# Mutations in a nanobody designed against ribosomal protein bS6

The target was small ribosomal subunit protein bS6 from Candidatus Roizmanbacteria, possibly a single domain of it.

Target sequence: MTQTNLDAYEIVFITKDKDSKALETMTDLISEFGGKIEKKDSWGVKKFYFPIKKEIQGAYFNCFFSLQKSNLKALTKKLDYSENLLRFLLLKVNK

Starting nanobody, numbered sequentially: QVQLQESGGGLVQAGGSLRLSCAASGITISGNTIAWYRQTPGKQRERIAIIFPGGPAAYVDSVKGRFTISRDDAKNTMYLQMNSLIPEDTAVYYCNLADSGSVITIQFWGRGTQVTVSS

Structure prediction before any mutation:
Amino acid sequence: MTQTNLDAYEIVFITKDKDSKALETMTDLISEFGGKIEKKDSWGVKKFYFPIKKEIQGAYFNCFFSLQKSNLKALTKKLDYSENLLRFLLLKVNK
Amino acid sequence: QVQLQESGGGLVQAGGSLRLSCAASGITISGNTIAWYRQTPGKQRERIAIIFPGGPAAYVDSVKGRFTISRDDAKNTMYLQMNSLIPEDTAVYYCNLADSGSVITIQFWGRGTQVTVSS
Repeated sequence: MTQTNLDAYEIVFITKDKDSKALETMTDLISEFGGKIEKKDSWGVKKFYFPIKKEIQGAYFNCFFSLQKSNLKALTKKLDYSENLLRFLLLKVNK
Repeated sequence: QVQLQESGGGLVQAGGSLRLSCAASGITISGNTIAWYRQTPGKQRERIAIIFPGGPAAYVDSVKGRFTISRDDAKNTMYLQMNSLIPEDTAVYYCNLADSGSVITIQFWGRGTQVTVSS
């Protein structure tokens, strides 16, 4: 497998706190589009200052990964359809 | 033209405190996600604190309880209060503004400010 044209990304995301598989679901999704997980972390459940999509709290995560740029749009489209995902920030990581 | 400019870095003894400021121009910070990152030579830039619009701050474990991210929308300025500093906090600190106006989030970065913690 040749690793040309892979870009580095980070996703910071918040899910409903009852989704015990949220991080695994995200990393599985990234891998489905050919991404490689570099680092992942859970920041725990945090109470919001005001509701987000009627939720008063959510679980915070981040994940660093690499992905071919050509697959990015397909990944982001899938994220937009996720029902348990309250918010996300998909960032390109520069060196 | 968007610019972010950090200030407040410097040399401090372990156990001490610093307050970093980041003034934004060319874009308002209101309604956008703000964050602080740090980087040591040879390592990837690490986000240590973040606030989404409407959400509380979130911190990595290594700074939780010691660092506080905040914003002053009237002054278009974000802050990082750093208490109980340890030598491992030595890094260049960058402020970050994330404007989610496109499929991939558009980010703006400050130039960075050096923080050095001596024992």

All structures and outcomes here were computed, and no affinity was measured.

## P56D

Where P56D was made in CDR2, the nanobody's predicted affinity fell. Pro56 had rested against the target's Phe48, whereas the aspartate variant could not be placed reliably on the target. Trading a rigid, nonpolar ring for a charge may have cost both packing and loop shape. The starting design was kept.

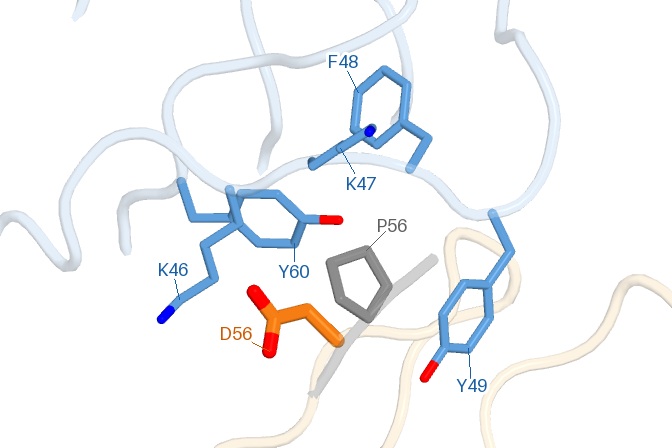
P56D near the target's Lys46, Phe48, Tyr49 and Tyr60, with the old side chain gray, the new one orange and target residues blue. Only one of the repeated predictions is pictured each time, with dashes for its possible hydrogen bonds; the text counts only contacts that most of the models share.

## G55F

Compared with the starting design, G55F in CDR2 was predicted to bind far better. Gly55 had only grazed the target's Tyr49 and Tyr60. Phenylalanine settled against the target's Ile14, Phe48, Ile52 and Arg87, apparently covering a largely hydrophobic patch that glycine could not fill. Framework residues Tyr37, Gln44 and Arg47 also gained packing on the target's Glu10, Phe64 and Trp43, respectively. G55F was carried forward.

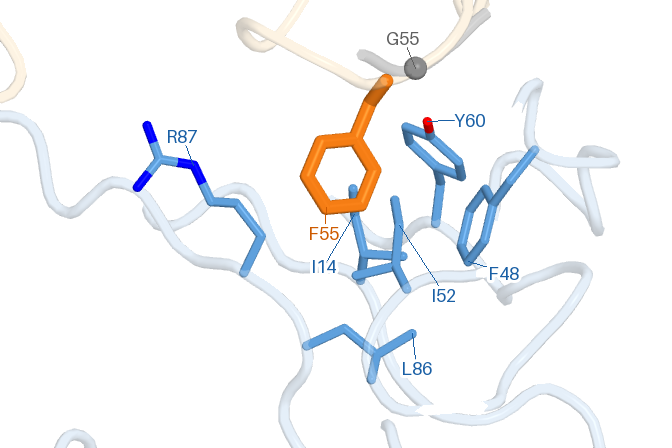
G55F with the target's Ile14, Phe48, Ile52 and Arg87.

## F52Y

In the F52Y variant, predicted recognition of the target was far poorer than in the best design so far. Phe52 of CDR2 had lain against the target's Val12, Ile14, Arg87 and Leu89, but tyrosine gave no dependable model of the complex. Perhaps there was no room for a hydroxyl at the tip of the rigid ring. Phe52 stayed.

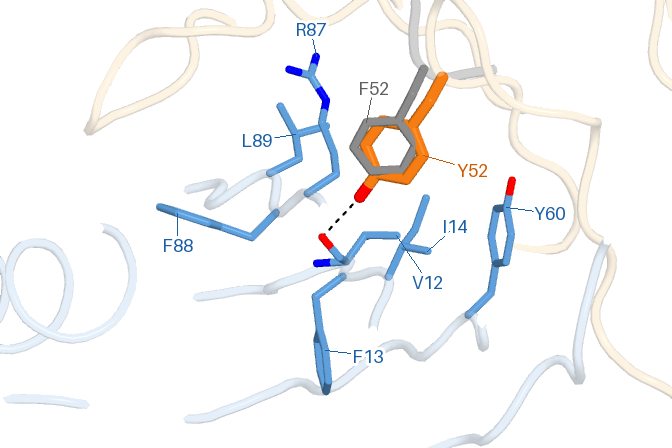
F52Y with the target's Val12, Ile14, Arg87 and Leu89.

## A98H

The modelled interface after A98H in CDR3 was plausibly less stable. Ala98 had touched the target's Leu89, and histidine reached Leu91 as well. Elsewhere, the binder's Ile104 gained the target's Tyr9, but framework Tyr37 and Gln44 lost the target's Glu10 and Phe64. The larger side chain may have nudged the nanobody out of position, and it was dropped.

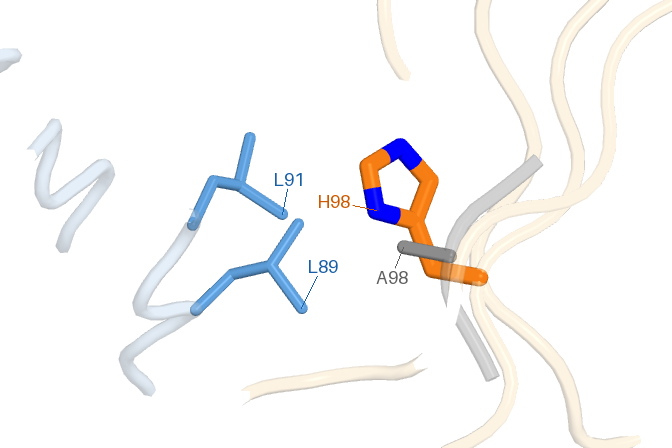
A98H beside the target's Leu89 and Leu91.

## P56Q

With P56Q in CDR2, predicted affinity dropped sharply. In the G55F background, Pro56 had contacted the target's Lys46, Phe48 and Tyr49, and its backbone had hydrogen-bonded to the target's Tyr60. Glutamine left the binding mode uncertain. Since it was neutral, aspartate's charge was probably not the whole problem earlier, and proline's shape seemed to matter. Pro56 was retained.

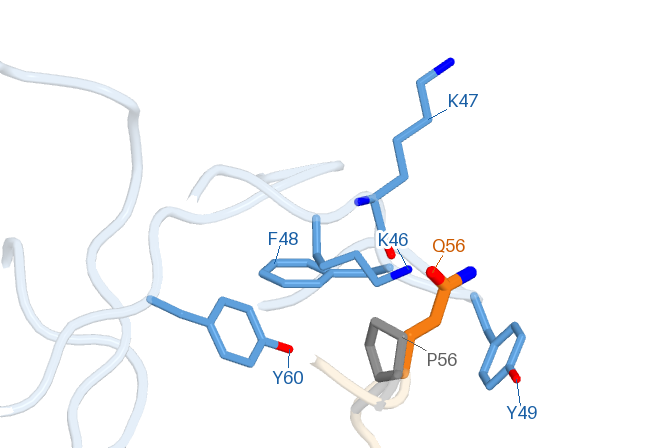
P56Q near the target's Lys46, Phe48, Tyr49 and Tyr60.

## I104V

Set against the best design so far, I104V in CDR3 was predicted to be about equivalent. Both isoleucine and valine leaned on Leu72 in a target helix, so isoleucine's extra carbon apparently contributed little. The mutation was not adopted.

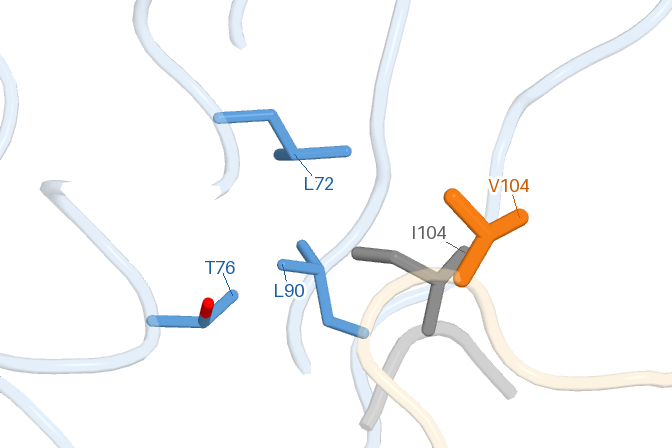
I104V beside the target's Leu72, Thr76 and Leu90.

## I104L

In the I104L variant, predicted recognition improved over the best design so far. This CDR3 residue kept its contact with the target's Leu72 and added Tyr9, Leu90 and Leu91, while the binder's Val103 also reached Leu72. Leucine branches farther from the backbone than isoleucine or valine, which probably fitted the space between the target's helix and strands better. I104L joined G55F.

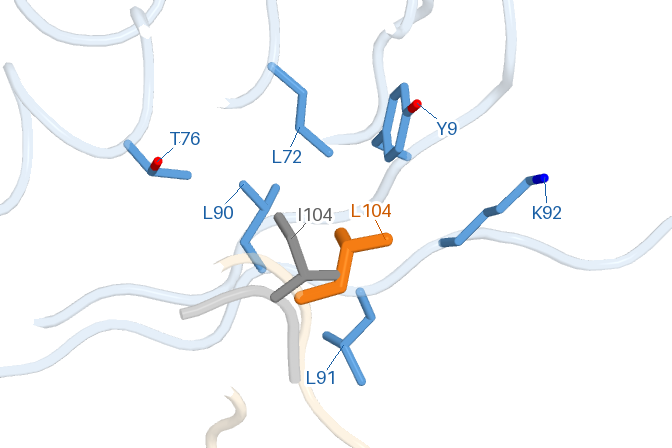
I104L with the target's Tyr9, Leu72, Leu90 and Leu91.

## F55H/P56Q

After F55H/P56Q in CDR2, the modelled interface was plausibly much less stable. The binder's Phe55 and Pro56 had together covered the target's surface around Phe48, and the more polar pair yielded no trustworthy complex. P56Q alone had already been very damaging, so histidine's own effect could not be judged. Neither was kept.

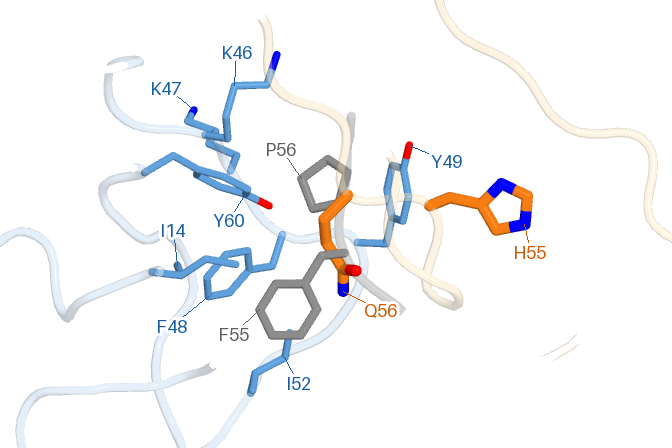
F55H/P56Q laid onto the earlier design's pose, near the target's Ile14, Phe48, Tyr49, Ile52 and Tyr60.

## F52Y in the G55F/I104L background

When F52Y was made in this background, predicted affinity fell steeply. Phe52 had still been seated on the target's Val12, Ile14, Arg87 and Leu89, and tyrosine again produced no reliable placement. Better packing in CDR3 evidently did not compensate for the change in CDR2, and Phe52 remained.

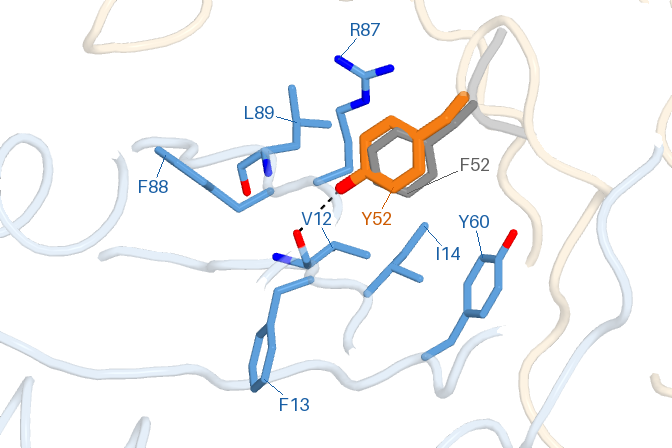
F52Y shown with the target's Val12, Ile14, Arg87 and Leu89.

## P53Q

Relative to the best design so far, P53Q in CDR2 made little predicted difference. Proline and glutamine each merely brushed the target's Arg87. Unlike Pro56, this proline had little contact to lose, which may explain the tolerance. The mutation was not carried forward.

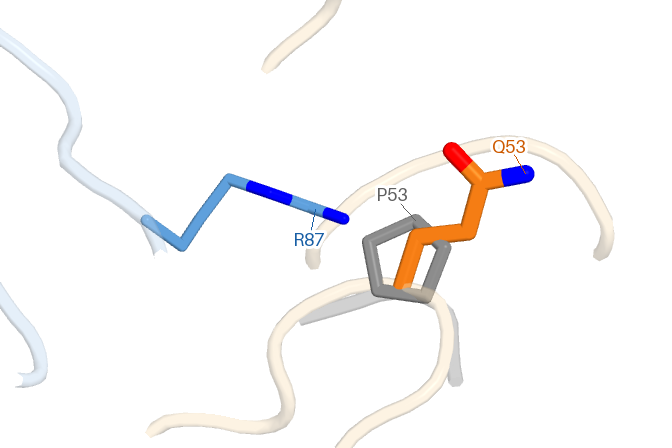
P53Q beside the target's Arg87.

## F52E/F55I

In the F52E/F55I variant, predicted recognition roughly equalled that of the best design so far. Within CDR2, Glu52 gave up the target's Val12 and Ile14 but kept Leu89, formed a salt bridge with Arg87 and hydrogen-bonded to Tyr60. Ile55 preserved packing on the target's Ile14, Phe48 and Ile52, exchanging Arg87 for Lys46 and Tyr60.

The binder's Pro53 and Gly54 gained backbone hydrogen bonds, while Pro56 lost its own and its contact with the target's Phe48. Gains and losses seemed to cancel, though the mutations' separate effects were unknown. Position 52 could thus hold a flexible polar residue in this pairing, suggesting that tyrosine's difficulty had been shape. Neither mutation was adopted.

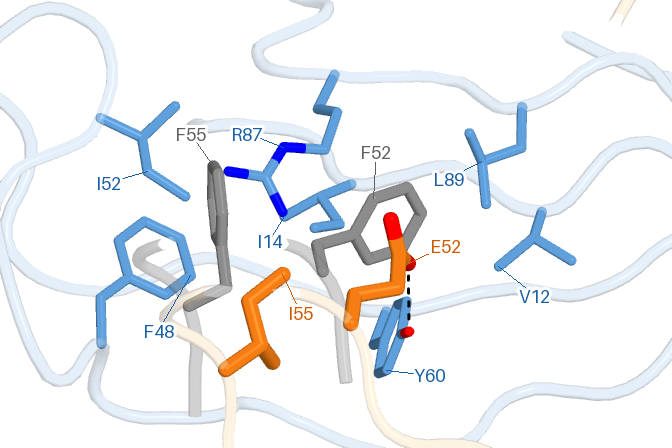
F52E/F55I with the target's Ile14, Phe48, Ile52, Tyr60, Arg87 and Leu89.

## T105V

The modelled interface after T105V in CDR3 was plausibly more stable. Thr105 had packed against the target's Leu89 and Leu91 and hydrogen-bonded to the backbone of Leu90. Valine, with a methyl in place of the hydroxyl, kept only Leu89, and some other packing was lost. However, the binder's Ser100, Gly101 and Ser102 all gained hydrogen bonds to the target's Arg87, so the benefit may have come from a repositioned loop. T105V was carried forward.

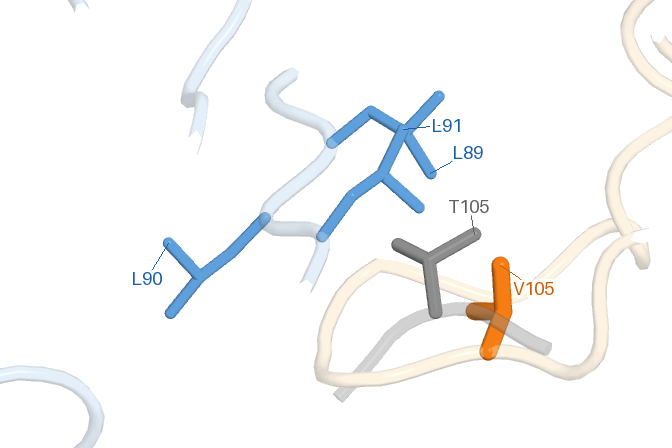
T105V beside the target's Leu89, Leu90 and Leu91.

## S30E/I106P

Where S30E in CDR1 and I106P in CDR3 were made together, predicted affinity climbed. Neither position contacted the target consistently, before or after. The binder's Gln107 gained a hydrogen bond to the backbone of the target's Lys92, while Ser100 and Val105 lost the target's Arg87 and Leu89, respectively. Proline might have stiffened CDR3, but the contacts did not explain the gain, and neither mutation could be credited alone. Both were kept.

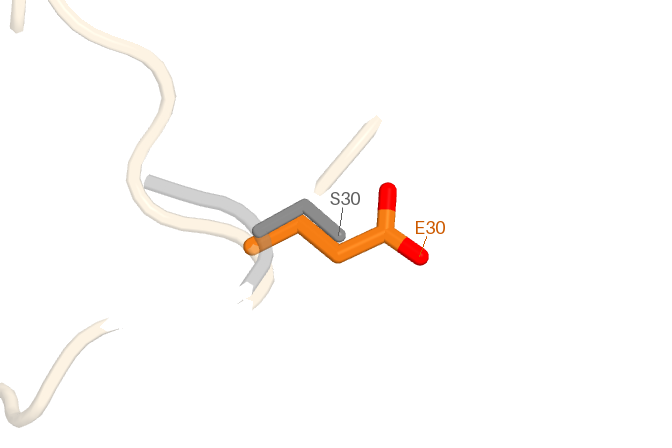
S30E, with no target residue close enough to be drawn.

## A98L

Compared with the best design so far, A98L in CDR3 was predicted to bind far worse. Like histidine, leucine extended alanine's contact with the target's Leu89 to include Leu91. The contacts alone did not account for the loss, but with both a polar and a nonpolar replacement faring poorly, size was the likely problem. Ala98 stayed.

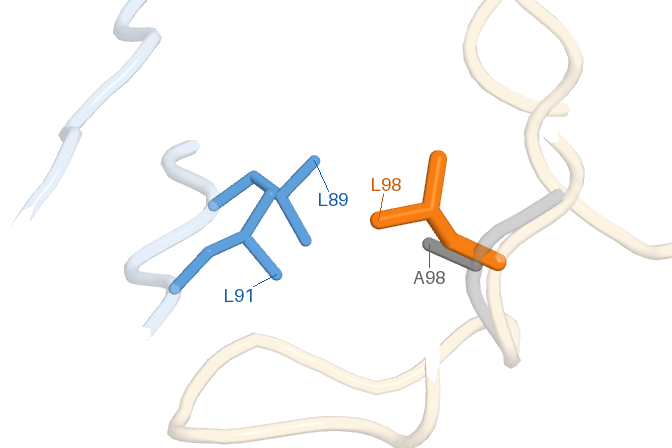
A98L beside the target's Leu89 and Leu91.

## F55R

In the F55R variant, predicted recognition was far poorer than in the best design so far. Phe55 had occupied the target's Ile14, Phe48, Ile52 and Arg87 patch, whereas arginine found no lasting partner. The binder's Pro56 and Gly101 also lost hydrogen bonds to the target's Tyr60 and Arg87. A positive charge was probably ill suited to a hydrophobic site bordered by another arginine, and Phe55 was retained.

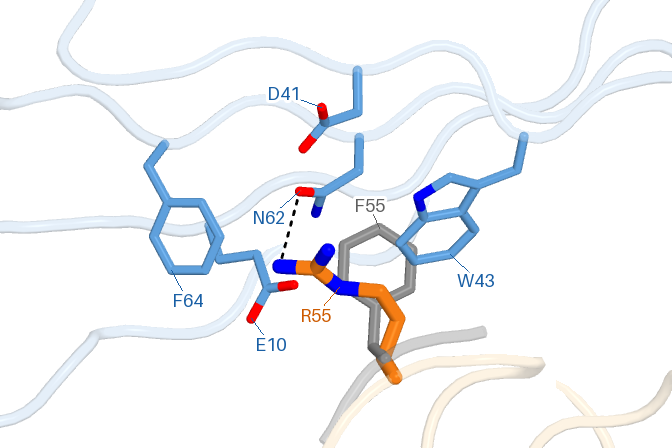
F55R, with the old binder laid onto the new pose, near the target's Glu10, Asp41, Trp43, Asn62 and Phe64.

## A57W/L104F

After A57W in CDR2 and L104F in CDR3, the modelled interface was plausibly much less stable. Ala57 had made a backbone hydrogen bond to the target's Lys46, which tryptophan only skimmed. Phe104 kept the target's Leu72 and reached Lys73, but lost Tyr9, Leu91, Lys92 and the backbone pairing with Leu90. CDR3's hydrogen bonds to the target's Arg87 disappeared too. Either bulky ring could have displaced its loop, and both were discarded.

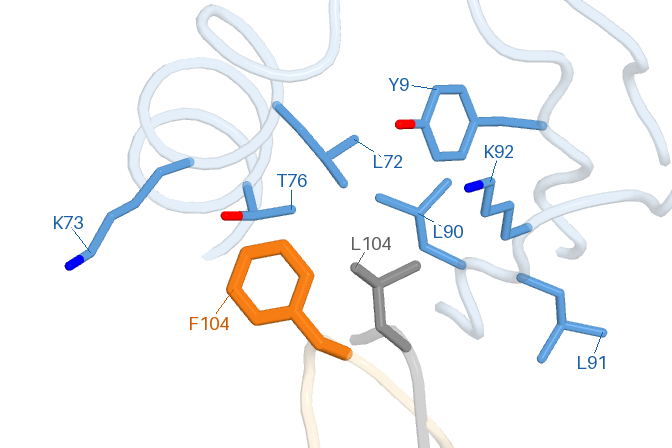
L104F with the target's Tyr9, Leu72, Lys73, Leu90, Leu91 and Lys92.

## F55L

With F55L in CDR2, predicted affinity was roughly preserved. Of phenylalanine's target partners, leucine kept only Ile52. The binder's Phe52 gained the target's Tyr60, while hydrogen bonds from Pro56, Gly101 and Ser102 were lost. The contacts did not explain why this cost so little, but an aromatic ring appeared dispensable at position 55. The best design so far was unchanged.

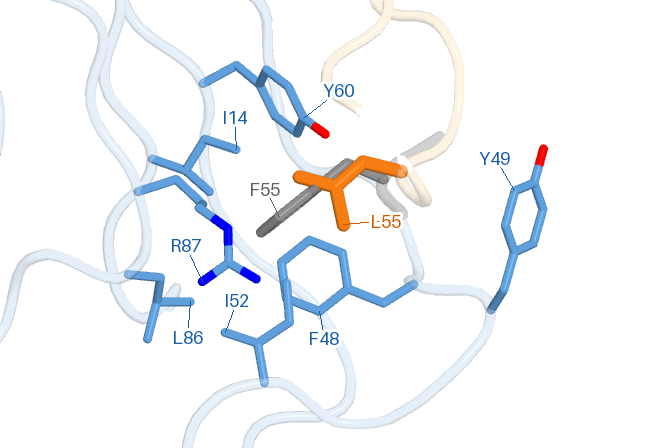
F55L with the target's Ile14, Phe48, Ile52 and Arg87.

## The resulting design

The best design overall carried S30E/G55F/I104L/T105V/I106P. It was predicted to bind far better than the starting nanobody, with a confidently modelled interface.

Final sequence: QVQLQESGGGLVQAGGSLRLSCAASGITIEGNTIAWYRQTPGKQRERIAIIFPGFPAAYVDSVKGRFTISRDDAKNTMYLQMNSLIPEDTAVYYCNLADSGSVLVPQFWGRGTQVTVSS

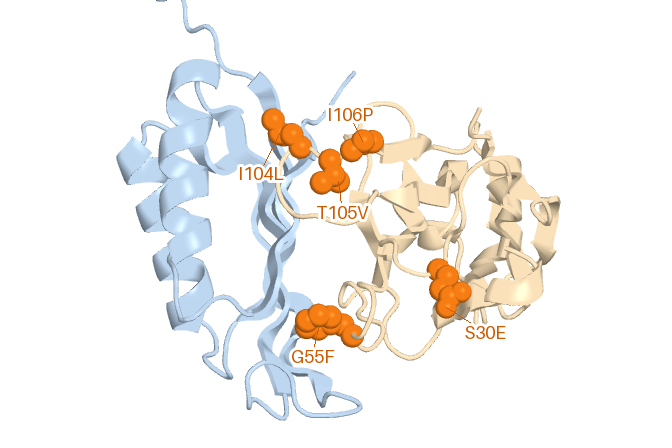
The whole final complex, with the target pale blue, the binder pale orange and side chains that differ from the start as orange spheres.

## What this target wanted from a binder

In CDR2, the predictions favored a sizeable hydrophobic residue at position 55, phenylalanine or leucine, facing the target's Ile14, Phe48 and Ile52. They favored proline at 56 and phenylalanine at 52, over the target's Val12, Ile14 and Leu89, although Glu52 with Ile55 did about as well. Position 53 tolerated glutamine.

In CDR3, they favored small alanine at 98 and leucine at 104, which packed near the target's Tyr9 and Leu72 and paired with the backbone of Leu90. Val105 and the Glu30/Pro106 pair seemed to help indirectly. The binder's Gly101 and Ser102 held the target's Arg87, and framework Tyr37, Arg47 and Ile50 covered the target's Glu10, Val12 and Trp43, though none of these positions was varied.

The predictions argued against tyrosine at binder position 52, arginine at 55, aspartate or glutamine at 56, larger residues at 98, and the combination of Trp57 with Phe104.